The target is a bacterial Ig-like domain-containing protein.

Target sequence: MSCTITEENQAHVKKITFDWVSAADGTASGTTEGVYSGLVERLVTIPDATDAPDDNYNVVINDEDETDILMGAGAARDTASTEQVLASSLGCVANDKLSLAITGAGSGKAGRVIVYLK

Starting binder sequence: SIDFDAFSQGDVAYAAKALSQVDPRFKLNLQGDAGTKEGMIQQIKDFLENNPDAAAARDEAMRQLEAYRAAKS

Here is the predicted structure of the unmutated complex.
Amino acid sequence: MSCTITEENQAHVKKITFDWVSAADGTASGTTEGVYSGLVERLVTIPDATDAPDDNYNVVINDEDETDILMGAGAARDTASTEQVLASSLGCVANDKLSLAITGAGSGKAGRVIVYLK
Amino acid sequence: SIDFDAFSQGDVAYAAKALSQVDPRFKLNLQGDAGTKEGMIQQIKDFLENNPDAAAARDEAMRQLEAYRAAKS
Repeated sequence: MSCTITEENQAHVKKITFDWVSAADGTASGTTEGVYSGLVERLVTIPDATDAPDDNYNVVINDEDETDILMGAGAARDTASTEQVLASSLGCVANDKLSLAITGAGSGKAGRVIVYLK
Repeated sequence: SIDFDAFSQGDVAYAAKALSQVDPRFKLNLQGDAGTKEGMIQQIKDFLENNPDAAAARDEAMRQLEAYRAAKS
């Protein structure tokens, strides 16, 4: 299991990318080093082209109060598609690290989760 | 009644997501044990028991799940 996290900043938008690889139990996790504040403007989930996760895998991003800033919108991702979630379905974060949790992905699978904060 | 134990975790996740989209009062929690197959099933059962007027939403969510499963076969 691994989770490589990168951050890109442009003016008023931060792009946080989680490149995850699942463990044998179908889970992956990773926590940012930095803290963030803002509205979650967009969620993008991208199954790996070679080691795509099991269908309907779940994506959660927790704040430090253990609440899901995606508000459940990361449920049941389509392994055959890049999916995007509208801002109206997403939450926010205030001065907290972000922790990715992938479940139901299958063993040794990979993908990318991108969060845009404004 | 629906026997959710017969469905895979992915099928249950699909149904839970569909129910939350059809009836926004259902707030799907995926954290920790709540995000397991058993946890998602319990959330669906509790929601339907506490909201008898959600039967139409349940039926639509199950229709979507069955269509999905049929497309995968």

All structures and binding effects described here are computed rather than measured.

Q: Does the binder change Gln31→Val sacrifice binding strength?

A: No, predicted strength improves greatly. In a binder loop, Gln31 hydrogen-bonds to the target's Asn62 and Glu66 backbone and rests against Thr67 and Asp68. Valine keeps only the Asp68 contact. Polar groups must shed water to pair up, so those hydrogen bonds may be worth less than a compact nonpolar contact. This mutant becomes the reference, the best design so far, on which further changes are made.

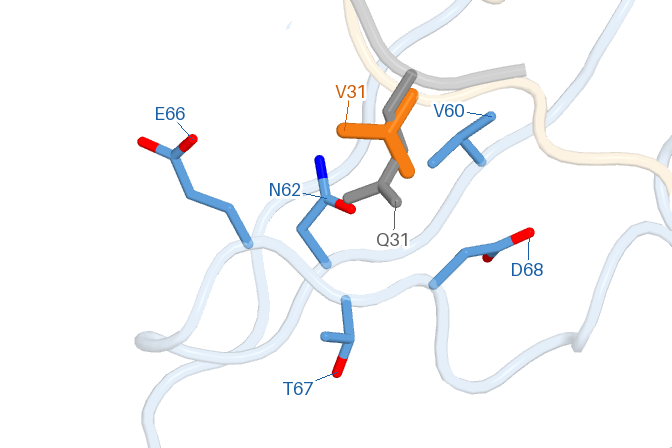
Gln31→Val, with the old side chain gray, the new one orange, and target Val60, Asn62, Glu66, Thr67 and Asp68 blue. Dashes in these pictures mark polar contacts in a single prediction; a bond that most other predictions lack is treated as absent in the text.

Q: Where does the Lys17→Trp mutant land relative to the reference?

A: Far below it in predicted binding. Lys17, in the binder's first helix, lies against target Ala75 and Ala76 and hydrogen-bonds to the Ala76 backbone. Tryptophan still touches both alanines and removes a positive charge near target Arg77, but loses the hydrogen bond, which may matter more.

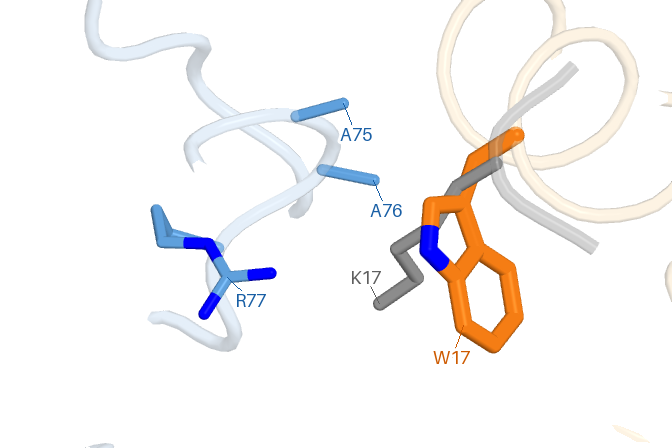
Lys17→Trp beside target Ala75, Ala76 and Arg77.

Q: Does Ala13→Glu favour or disfavour binding to the target?

A: It is predicted to disfavour binding strongly. Ala13, in the first helix, sets its methyl group against target Ala76. The mutant cannot be placed reliably on the target, so its contacts are unknown. A long, charged side chain probably lacks room here.

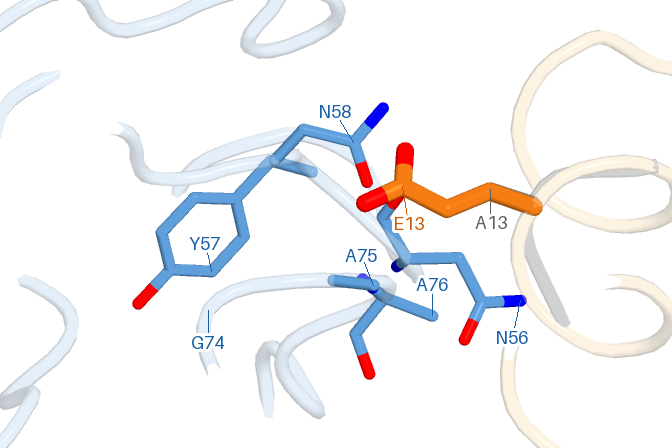
Ala13→Glu laid onto the reference pose, near target Asn56, Asn58 and Ala76.

Q: Does Ile44→Leu cost binding strength?

A: No, computed strength improves. Position 44 is in the binder's second helix, and neither side chain makes lasting contact with the target, so the contacts do not explain the gain. Leucine's greater taste for helices might help the fold. Leu44 joins Val31 in the reference.

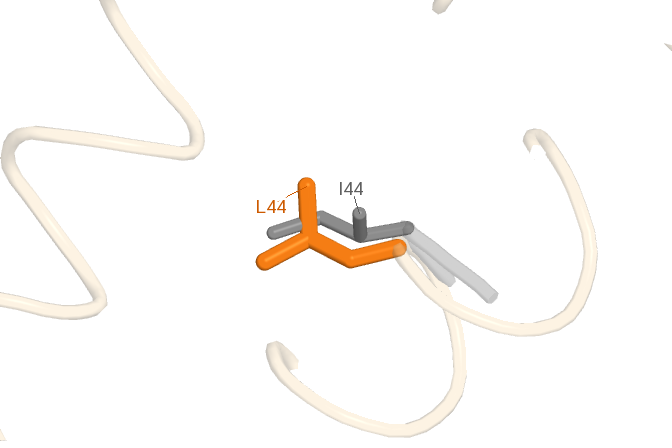
Ile44→Leu, with no target residue near enough to draw.

Q: Where does Leu28→Gln place the binder relative to the reference?

A: Below it, by prediction. The binder's loop residue Leu28 grazes target Gly72 and Ala75, while glutamine brushes only Ala75. Elsewhere, binder Lys17 loses its packing against target Ala75, and binder Leu30 against target Val60. Leucine may therefore help position its neighbours.

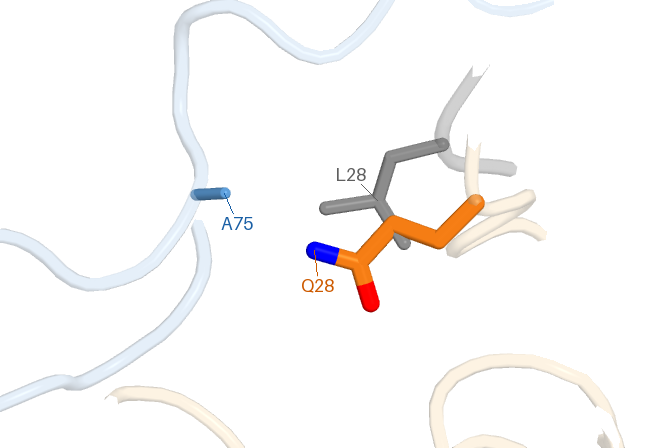
Leu28→Gln beside target Ala75.

Q: Is binding favoured or disfavoured by Ala13→Ile?

A: Modelled binding is heavily disfavoured. Alanine fits against target Ala76, whereas isoleucine yields no trustworthy arrangement of the complex. Since isoleucine is uncharged, bulk looks like the problem it shares with glutamate.

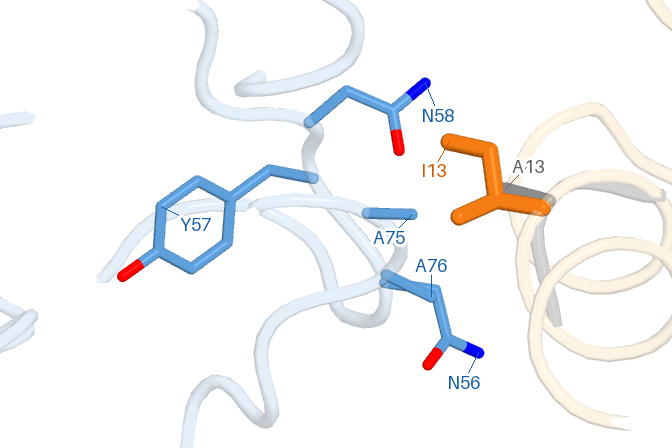
Ala13→Ile laid onto the reference pose, near target Asn56, Asn58 and Ala76.

Q: Does Leu28→Pro sacrifice binding strength?

A: Yes, predicted strength falls. Proline keeps leucine's faint contact with target Gly72 and Ala75 and also skims Met71. Binder Leu30 gains contact with target Gly72, and binder Tyr68 a hydrogen bond to target Asn56. These additions do not account for a loss, though proline's rigid backbone may suit the loop poorly.

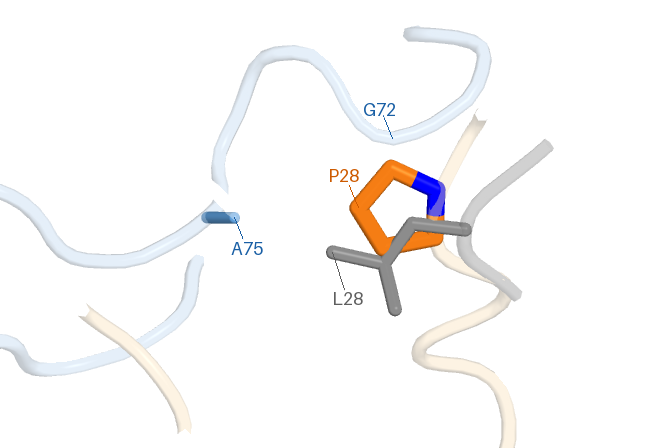
Leu28→Pro beside target Gly72 and Ala75.

Q: Where does the Leu30→Gln mutant stand against the reference?

A: Far below it in computed binding. From the binder's loop, Leu30 nestles against target Asn58, Val60 and Ala75. With glutamine, the binder's position becomes uncertain. A polar amide is probably a poor partner for the nonpolar valine and alanine of this patch.

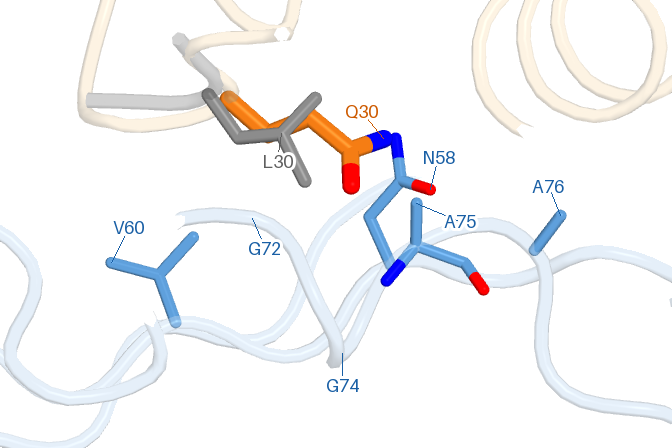
Leu30→Gln laid onto the reference pose, near target Asn58, Val60 and Ala75.

Q: Does Leu30→Val favour or disfavour binding?

A: It sharply disfavours predicted binding. Valine touches the same target residues as leucine: Asn58, Val60 and Ala75. Binder Lys17 loses its packing against target Ala75 but gains a salt bridge to Glu83, while the binder's Gly35 backbone and Tyr68 gain hydrogen bonds to target Asn58 and Asn56, respectively. The contacts alone do not explain the drop. Perhaps the shorter side chain reaches the patch only by shifting the interface.

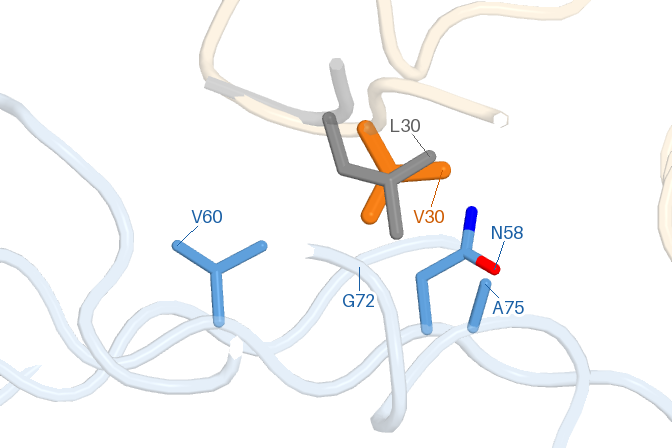
Leu30→Val beside target Asn58, Val60, Gly72 and Ala75.

Q: Does Ala13→Ser give up binding strength?

A: No, predicted strength is roughly preserved. Serine keeps alanine's contact with target Ala76 and adds a hydrogen bond to target Asn58. It seems small enough to fit, although the new bond may only repay the cost of taking its hydroxyl out of water. The reference keeps Ala13.

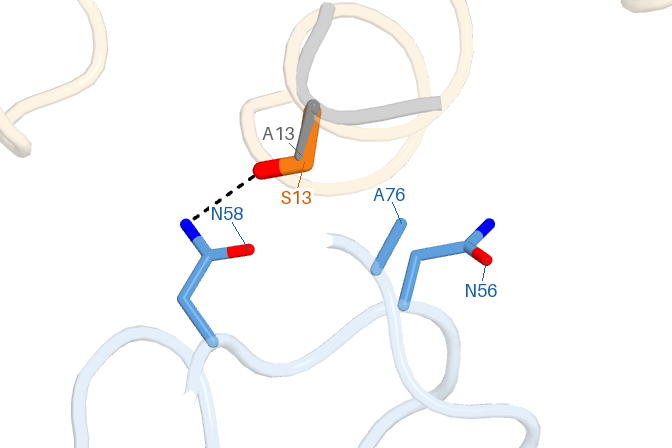
Ala13→Ser beside target Asn56, Asn58 and Ala76.

Q: Where does the Val31→Ser mutant land relative to the reference?

A: Below it in modelled binding. Serine trades valine's packing against target Asp68 for hydrogen bonds to Asn62 and the backbones of Glu66 and Asp68. Both glutamine and serine form hydrogen bonds here and both trail valine, which suggests that this site rewards nonpolar contact more.

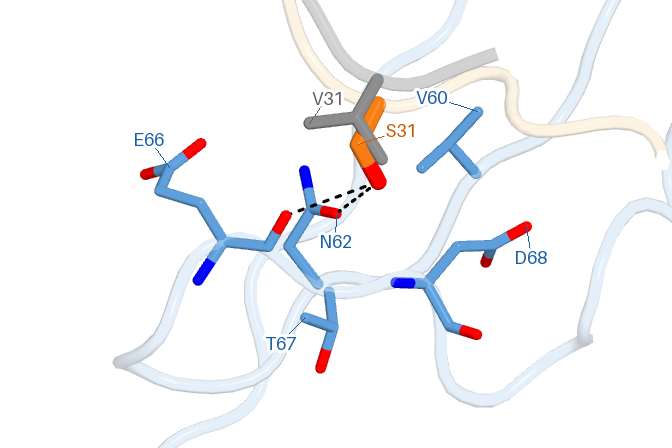
Val31→Ser beside target Val60, Asn62, Glu66, Thr67 and Asp68.

Q: Does Ala13→Val work for or against binding?

A: It is predicted to work strongly against it. Alanine's fit against target Ala76 gives way to a complex too uncertain to interpret. Even valine appears too bulky, which agrees with the results for glutamate and isoleucine and with the tolerance of serine.

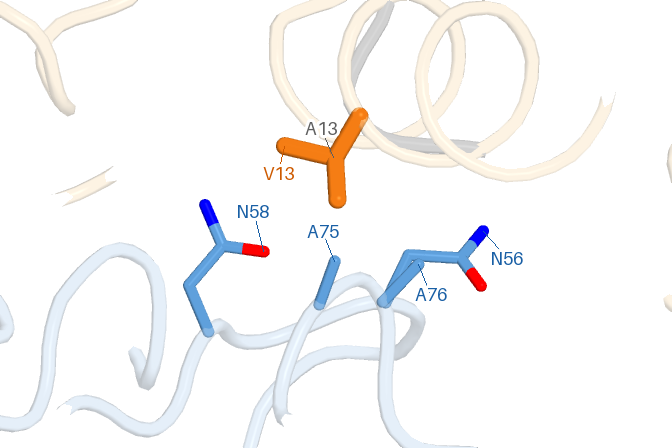
Ala13→Val laid onto the reference pose, near target Asn56, Asn58, Ala75 and Ala76.

Q: Does Lys17→Ala sacrifice binding strength?

A: Yes, much of the predicted strength is lost. Alanine hardly reaches target Ala75 and Ala76 and cannot make lysine's hydrogen bond to the Ala76 backbone. Neither removing the charge near target Arg77 nor gaining a hydrogen bond from binder Tyr68 to target Asn56 compensates. Together with tryptophan, this suggests that lysine's value lies in pairing reach with a well-placed hydrogen-bond donor.

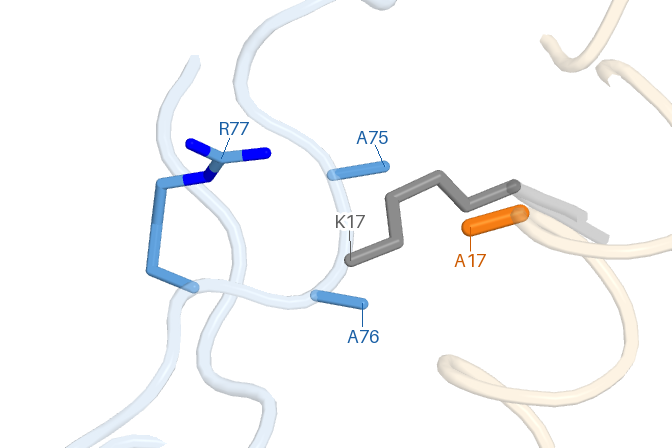
Lys17→Ala beside target Ala75, Ala76 and Arg77.

Q: Where does Gln9→Ala leave the binder relative to the reference?

A: Far below it, by prediction. Gln9, in the first helix, only brushes target Thr103 and Gly104, yet the alanine mutant has no dependable placement on the target. Such light contacts leave the size of this loss unexplained.

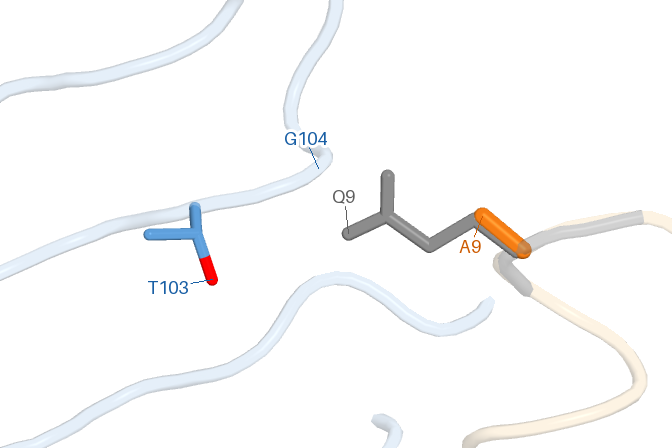
Gln9→Ala laid onto the reference pose, near target Thr103 and Gly104.

Q: Does Tyr68→Lys favour or disfavour binding to the target?

A: It favours predicted binding. In the reference, Tyr68 of the third helix hydrogen-bonds to target Asp55. Lysine forms salt bridges with target Asp55 and Asp78 and a hydrogen bond to Asn56, so a flexible, positive side chain seems well matched to this acidic patch. Binder Tyr14 also gains contact with target Ala76, and binder Lys72 with target Asp55. Lys68 is carried into the reference.

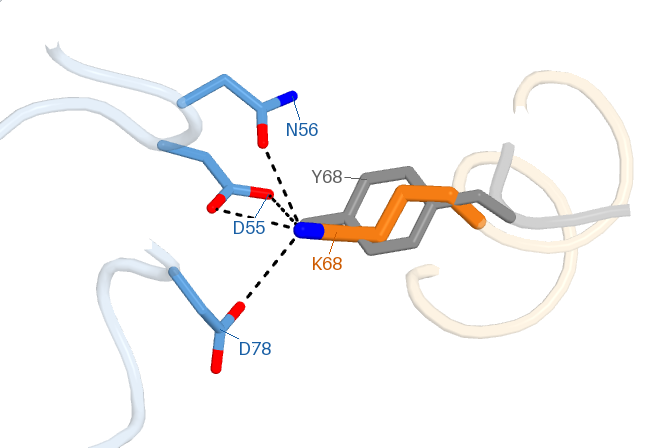
Tyr68→Lys beside target Asp55, Asn56 and Asp78.

Q: Does Leu28→Met cost binding strength?

A: Yes, computed strength declines. Both leucine in the current reference and methionine lightly touch target Met71, Gly72 and Ala75, so the contacts offer no explanation. With glutamine and proline also behind, leucine's particular shape may be what supports the loop.

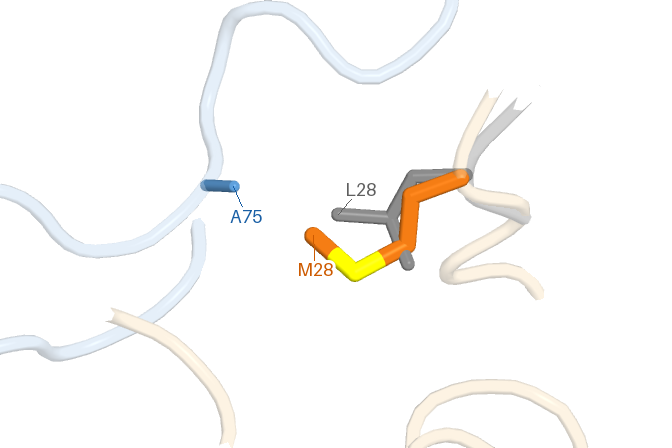
Leu28→Met beside target Ala75.

The best design overall combines Gln31→Val, Ile44→Leu and Tyr68→Lys. It is predicted to bind far better than the starting binder, and its interface is modelled with confidence.

Final binder sequence: SIDFDAFSQGDVAYAAKALSQVDPRFKLNLVGDAGTKEGMIQQLKDFLENNPDAAAARDEAMRQLEAKRAAKS

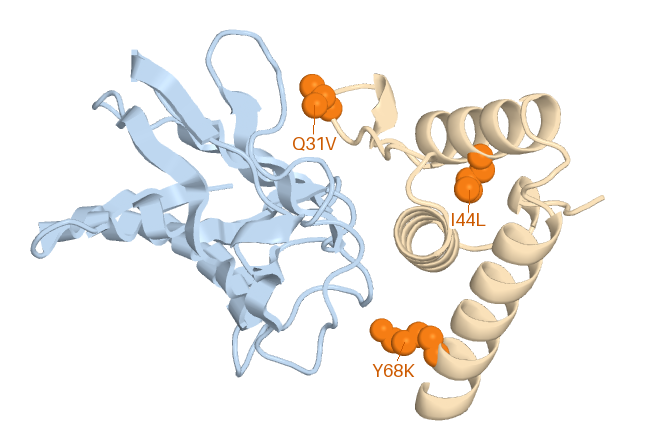
The final complex, with the target pale blue, the binder pale orange, and side chains that differ from the start as orange spheres.

Against this target, the predictions favour positive charge facing its Asp55 and Asp78: binder Lys68 forms salt bridges with both, and binder Lys72 with Asp55. In the binder's loop they favour nonpolar side chains, with Leu30 on target Asn58, Val60 and Ala75, and Val31 on target Asp68. In the first helix they favour Lys17, which reaches the target's Ala76 backbone, and a residue as small as alanine or serine at position 13. The binder's Gly10 backbone and Tyr14 also engage target Asn56, though neither position is tested. Binder Gln9, Leu28 and Leu44 are preferred despite little or no target contact.

The predictions argue against bulk at binder position 13, tryptophan or alanine at 17, glutamine or the shorter valine at 30, and polar side chains at 31, even when these add hydrogen bonds.